# Side-chain replacements in a minibinder against a LeuA domain protein

The starting design was a 64-residue minibinder modelled with its first strand along a strand of the target and its helix against the target's helices. The target was a Pseudomonas protein containing the allosteric (dimerisation) domain of 2-isopropylmalate synthase LeuA.

Target sequence: MHVDGETQHWRGKGKGALEALVAGLPVAVEIMDYNEHAIGSGTTAKAAAYIELRVNGDRAVHGVGIDETITTASFRALFSALNRSLSQAQAKAA

Starting design: WYREVIFPINRDGKKVPFIMRLSKDEKERRYILEITVEGKNKIFRPKSLTEVLEIFLEEFKKAQ

Structure prediction before any mutation:
């Protein structure tokens, strides 16, 4: 069975994988800004990713992730931002 | 609803698919997260989207 529109072939780094994961989530995620850069140099360098996003049209939030690979750093940043957004929505409802 | 996302990853010098399948058990209000790598299936039932992402990240790192 073919799943319509949900299969992504990941090409490139960070951003492509991030877009694929976002498309697979049950919430509307709008990525407002995305930045990445290296921290340090040589064999100890790490990747940092910074994301600004909105969930279901709510107020934009920021997330940051650091890891040895940019793809994982991007995922960490996404998790950070989503977790913050969901926590804000919960606090408001309370 | 149901989503399937496929990520190509490198494992021990080979390019293999990392497959995430996500759906929701409406009756129990839990997600059903299935991760497949090299024919090995792991099935999780996280309670929240936050847990889905935590499991995904951990499994994605372990697979590489």
């Amino acid at each position: 069975m073919h799943v319509d529109g949900e299969t992504q072939h990941w090409r490139g780094k960070g951003k492509g994988a991030l877009e694929a994961l976002v498309a697979g989530l049950p919430v509307a995620v709008e990525i407002m800004d995305y930045n990445e850069h290296a921290i340090g140099s040589g064999t100890t360098a790490k990747a940092a990713a910074y994301i600004e996003l909105r969930v279901n049209g709510d107020r934009a939030v920021h997330g940051v992730g650091i890891d040895e690979t940019i793809t994982t750093a991007s995922f960490r940043a996404l998790f950070s931002a989503l977790n913050r957004s969901l926590s804000q929505a919960q606090a408001k409802a309370a | 609803w149901y989503r399937e996302v496929i990520f190509p990853i490198n494992r021990d010098g080979k390019k293999v698919p990392f497959i995430m399948r996500l759906s929701k058990d409406e009756k129990e209000r839990r997600y059903i997260l299935e991760i497949t790598v090299e024919g090995k299936n792991k099935i999780f039932r996280p309670k929240s989207l936050t847990e889905v992402l935590e499991i995904f990240l951990e499994e994605f790192k372990k697979a590489q």

Binder F7, L53, F56 and F60 covered a hydrophobic surface that included target L21, L25, F75 and F79. Binder L22 and L49 rested on target P26, while binder R3 and K61 formed salt bridges with target E6 and D67, respectively. All structures and all statements about binding came from computation, not measurement.

## P8→L and E54→L

These replacements left predicted binding about where it started. Binder L8 only grazed target W10, on which the proline had rested, and position 54 made no lasting contact either way. The starting design remained the current lead.

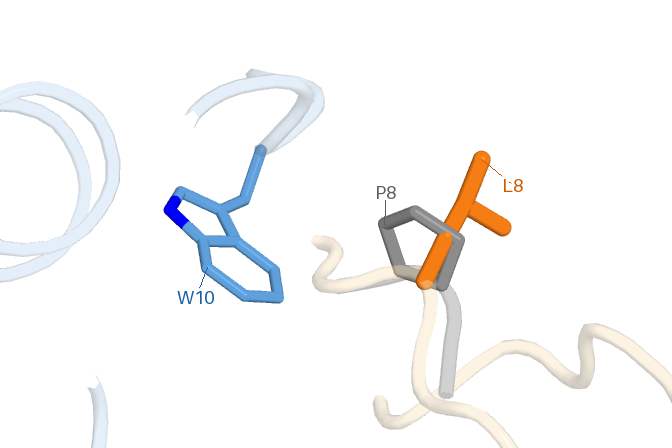
P8→L beside target W10, with the old side chain gray, the new one orange and the target blue. Only one of the repeated predictions is pictured each time, with dashes for its possible hydrogen bonds; the text counts only contacts that most of the models share.

## E4→N and P8→F

The calculation was indifferent to this pair. Binder N4 formed a backbone hydrogen bond with target E6, and F8 lay against target H9 instead of W10, while binder R3 lost its salt bridge. Neither replacement was kept.

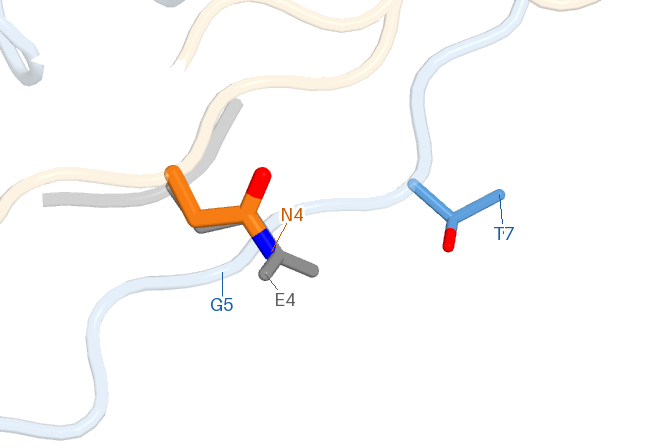
E4→N near target G5 and T7.

## R3→K and E4→K

The two lysines were expected neither to help nor to hurt, and were dropped. Binder K3 lay on target G24 and L25 without bridging to E6, and K4 found no steady partner. The salt bridge therefore seemed dispensable.

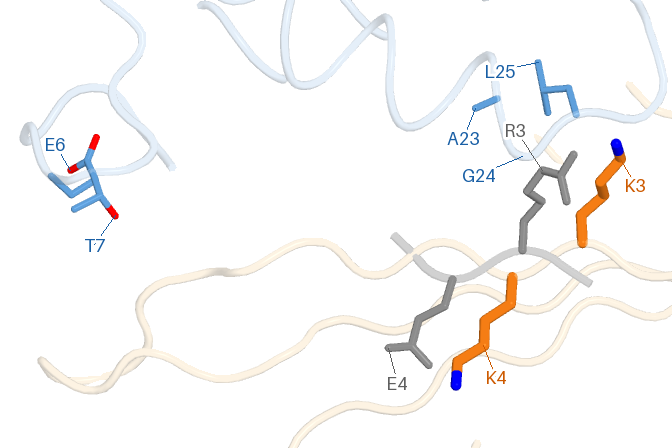
R3→K and E4→K with target E6, T7, G24 and L25.

## T50→A and L53→F

This pair came out ahead in the prediction and became the current lead. Binder F53 retained the leucine's contacts with target L25, F79 and L82 and also reached N83, which binder A50 only brushed. Elsewhere, binder I6 gained a backbone hydrogen bond with target W10. The larger ring may have filled the hydrophobic surface more fully, although neither replacement was tested alone.

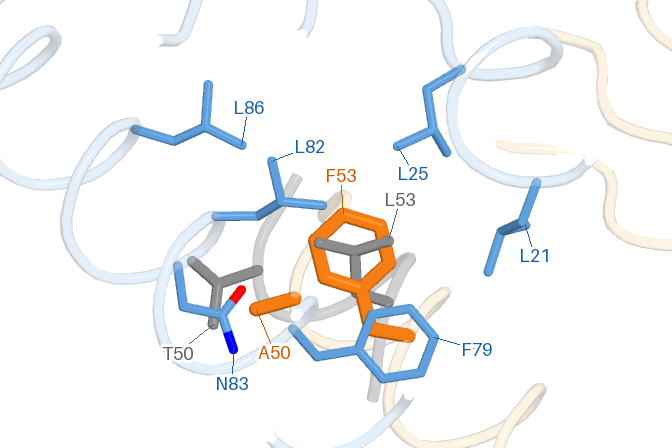
L53→F and T50→A among target L25, F79, L82 and N83.

## M20→F, K27→R and F60→W

Predicted binding held level, so the current lead stood. Binder W60 added packing and a hydrogen bond with target T72, F20 touched target L21 as the methionine had, and R27 made no steady contact. An extra hydrogen bond thus did not guarantee a computed gain.

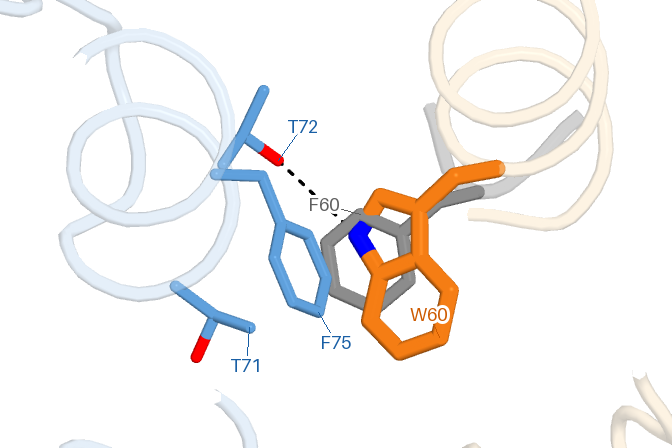
F60→W with target T71, T72 and F75.

## L22→G, A50→K and L57→F

The calculation strongly disfavored this combination, which was discarded. Binder L22 had covered target P26, A50 had grazed target N83, and L57 had lain against target R76 and F79. The variant could not be placed reliably, so its contacts offered no explanation. Glycine may have loosened the strand, or the larger side chains may have crowded the helix face.

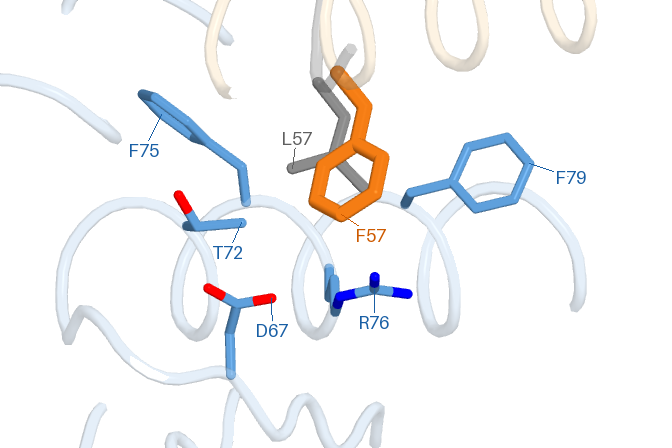
L57→F near target F75, R76 and F79.

## I6→V, F7→Y and L49→D

This variant was expected to be a much weaker binder and was rejected. Its position on the target was too uncertain to read new contacts. Binder F7 had sat on target A17 and F75, and binder L49 on target P26 and L86. Burying a hydroxyl or a charge against such nonpolar partners was a plausible cost.

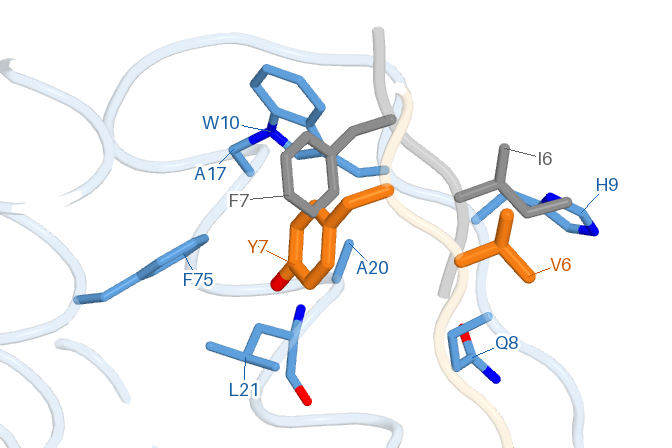
F7→Y and I6→V with target W10, A17, L21 and F75.

## Y2→W and P8→M

These replacements made little difference to the prediction and were set aside. Binder position 2 exchanged target T7 for M1, and position 8 exchanged target K13 for H9. Binder I6 also lost its backbone bond with target W10, with no evident net cost.

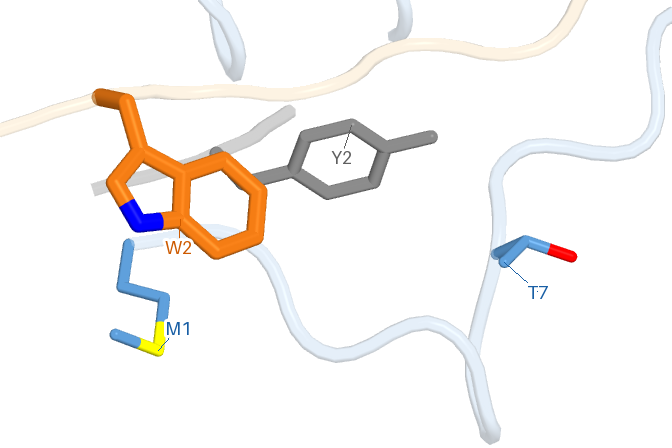
Y2→W beside target M1 and T7.

## E4→L and F56→W

This step was predicted to impair binding severely and was not retained. Binder L4 lost the backbone hydrogen bonds that E4 had made with target Q8 and W10. Binder W56 still met target F75 and F79, but no longer L21. Disturbed strand pairing, a poor fit of the bulkier indole, or both could have been responsible.

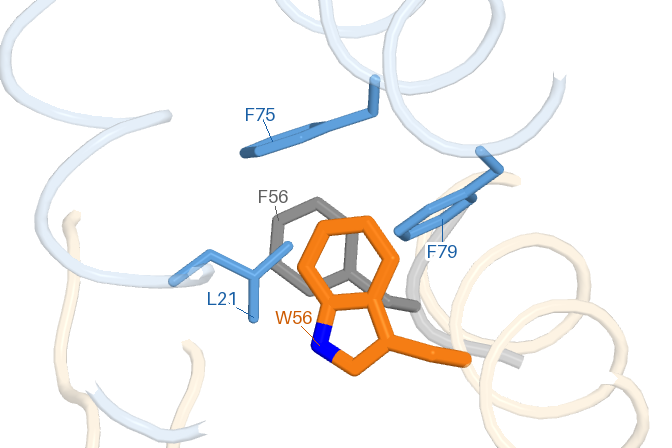
F56→W among target L21, F75 and F79.

## Y2→H, R3→Y and F60→M

The variant came out behind the current lead in the prediction and was dropped. Binder H2 gave up target T7, and the hydrogen bond from binder position 3 moved from the backbone of target L25 to that of L21. Binder M60 kept target F75 but lost T71, while binder V5 and M20 also shed contacts, suggesting generally looser packing.

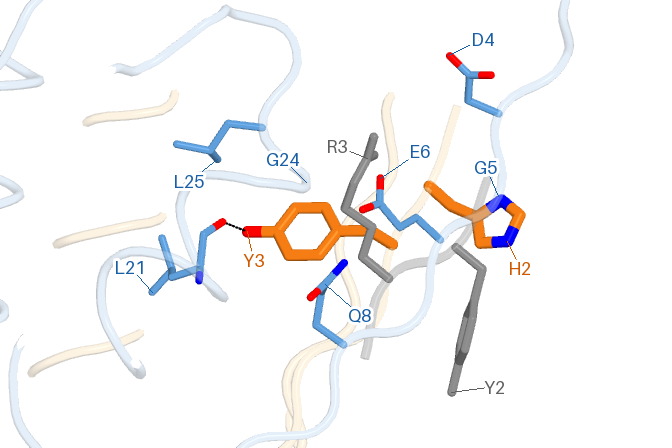
R3→Y and Y2→H near target G5, E6, L21, G24 and L25.

## P8→M, E34→Q and F60→W

Together these were predicted to improve binding, and all three entered the current lead. Binder W60 covered target T71 and F75 as the phenylalanine had, M8 brushed target R11, and Q34 had no steady partner. Nearby, binder F7 regained target L21. The contacts did not clearly explain the gain, and both P8→M and F60→W had appeared in earlier, neutral combinations.

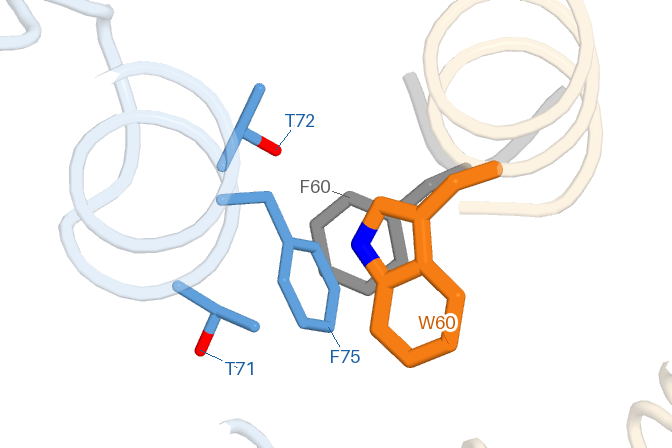
F60→W against target T71, T72 and F75.

## L49→E and F56→M

This pair was expected to hurt badly and was discarded. Binder E49 touched target V27 in place of P26 and L86, while binder M56 lost target L21 and F75, keeping F79 and adding L25. As in the earlier steps at these positions, a charge at 49 or the loss of phenylalanine's shape at 56 may have suited the hydrophobic surface poorly.

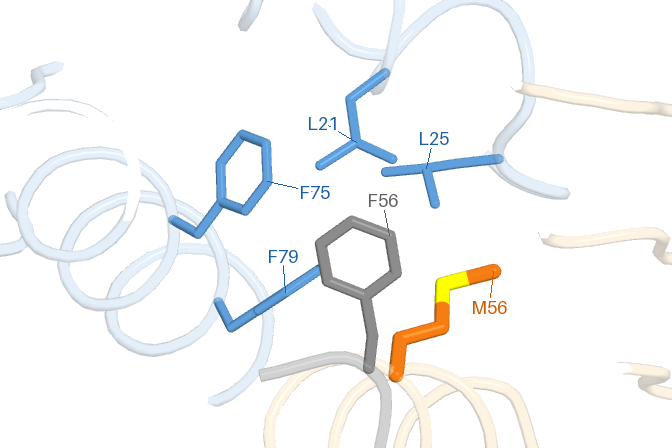
F56→M with target L21, L25, F75 and F79.

## D12→G and K40→V

The prediction scarcely moved, and the current lead stayed. Neither binder position held a steady target contact before or after replacement.

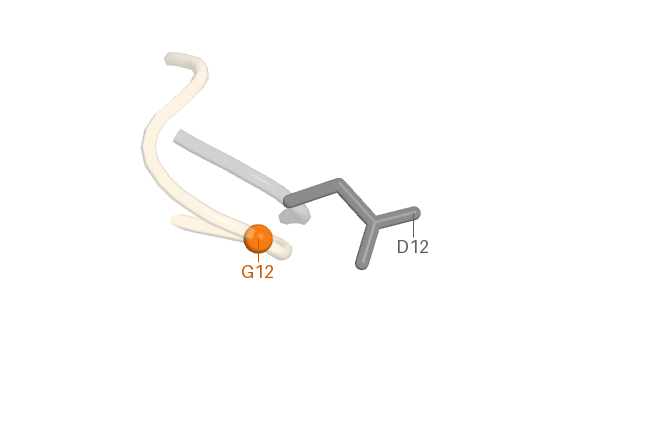
D12→G, with no target residue close enough to draw.

## W1→S and Y2→W

The calculation strongly favored this pair, which was carried forward. Binder S1 gave up the tryptophan's contacts with target D4 and P26, and W2, like the tyrosine, only grazed target E6. Binder R3 now lay along target L25 and P26, and binder W60 hydrogen-bonded to target T72. Removing the terminal ring may have made room for R3. The earlier neutral step containing Y2→W fitted that reading, but W1→S was never isolated.

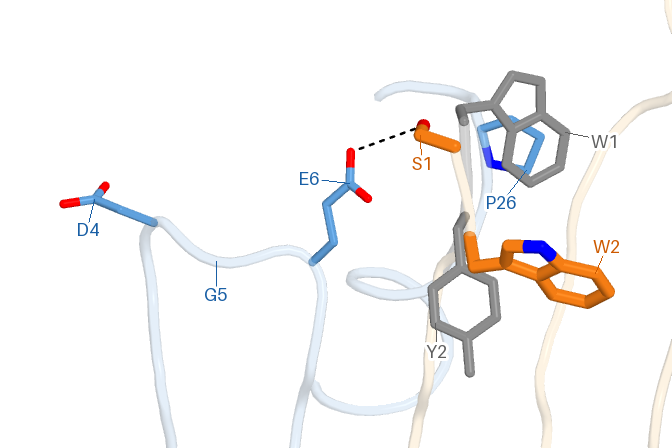
Y2→W and W1→S near target D4, G5, E6 and P26.

## N10→P and M20→F

This variant was expected to bind about as well as the current lead and was not adopted. Binder F20 reached target L21, whereas the methionine had only skimmed target G24, but binder W60 lost its hydrogen bond. Binder P10 made no lasting contact.

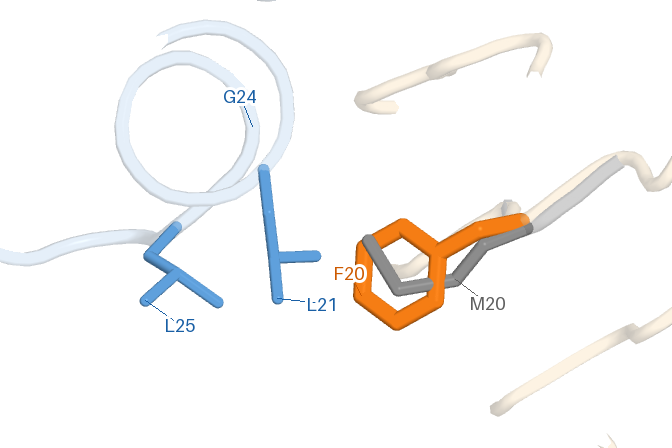
M20→F beside target L21, G24 and L25.

## D12→G, K24→W and L33→Q

No clear change in binding was predicted, and none of these was kept. All three binder positions lacked steady target contacts with either the old or the new side chain.

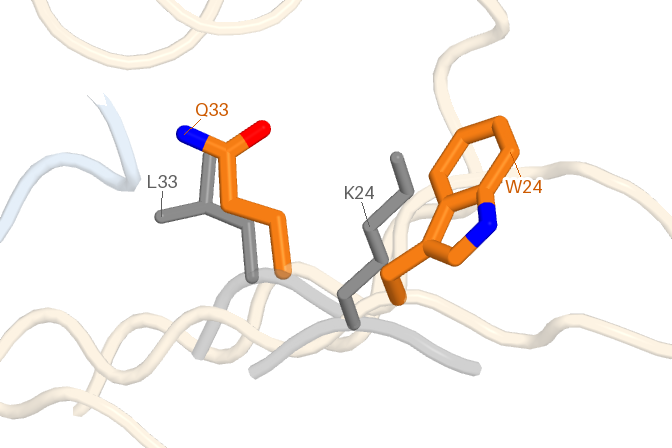
K24→W and L33→Q, with no target residue near enough to show.

## K15→L and M20→F

This pair drew level in the calculation, leaving the current lead in place. Binder L15 did not engage the target. Binder F20 again met target L21 while the bond from binder W60 to target T72 disappeared, possibly an even trade.

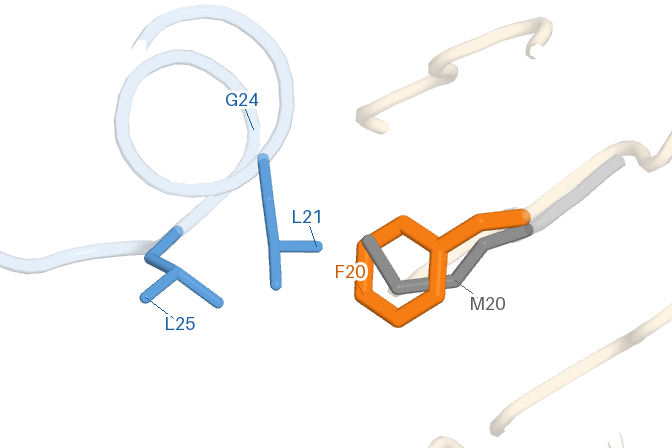
M20→F with target L21, G24 and L25.

## R3→Y and K61→I

These replacements were neither favored nor disfavored by the calculation, and were left out. Binder Y3 hydrogen-bonded to target Q8 and the backbone of A20. Binder I61 kept target T72 but lost both the attraction to target D67 and the nearby like charge of R76, effects that may have offset each other.

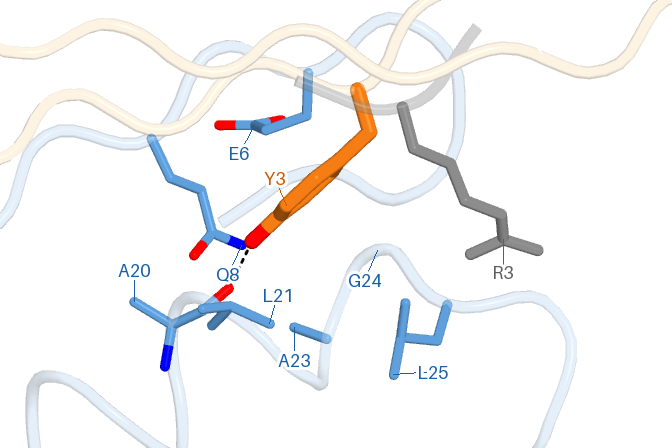
R3→Y among target Q8, A20, A23 and G24.

## N10→P, M20→F and K40→V

Predicted binding was essentially unchanged, and the current lead was retained. Binder F20 once more settled on target L21, while binder M8 lost target R11. Binder P10 and V40 had no steady partners.

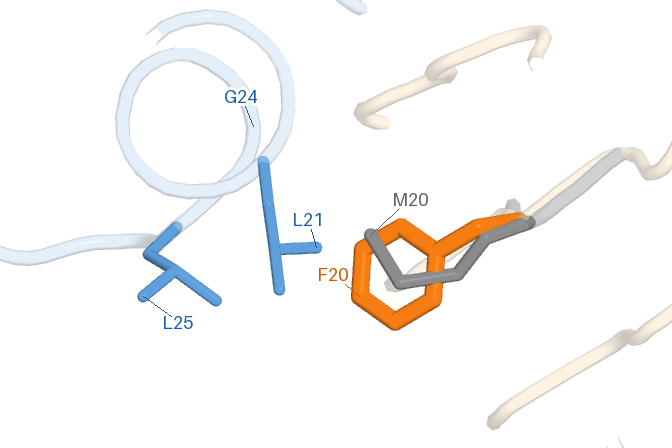
M20→F near target L21, G24 and L25.

## The resulting design

The best design overall carried W1→S, Y2→W, P8→M, E34→Q, T50→A, L53→F and F60→W. Its interface was modelled with confidence, and it was expected to be a much stronger binder than the starting design.

Final sequence: SWREVIFMINRDGKKVPFIMRLSKDEKERRYILQITVEGKNKIFRPKSLAEVFEIFLEEWKKAQ

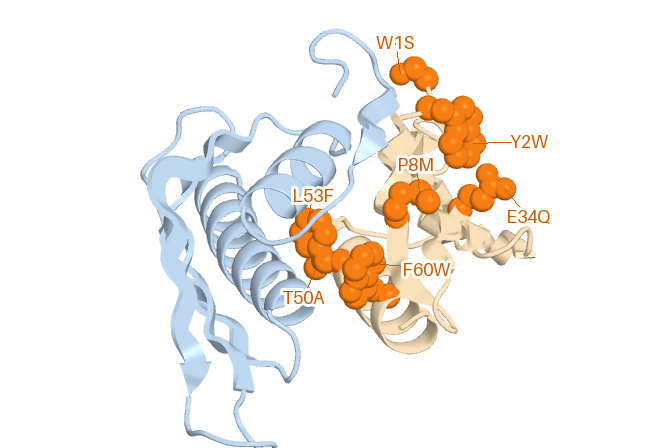
The whole final complex, with the target pale blue, the binder pale orange and side chains that differ from the start as orange spheres.

The predictions favored a binder that combined strand pairing with hydrophobic packing. Binder E4, I6 and M8 paired through their backbones with target E6, Q8 and W10, and position 8 tolerated several nonpolar side chains. Phenylalanines at binder positions 7, 53 and 56 covered target L21, L25, F75 and F79, with an aromatic ring at 60 over target T71 and F75. Leucines at binder positions 22 and 49 met target P26, and another at 57 met target R76 and F79. A small first residue was favored alongside tryptophan at position 2, whereas the salt bridges appeared optional and steps confined to positions outside the interface changed little.

The predictions disfavored combinations with an acidic residue at binder position 49 or with tryptophan or methionine at 56. Combinations containing tyrosine at 7, glycine at 22 or methionine at 60 also fell behind. Each of these came with other replacements, so their individual costs remained inferences.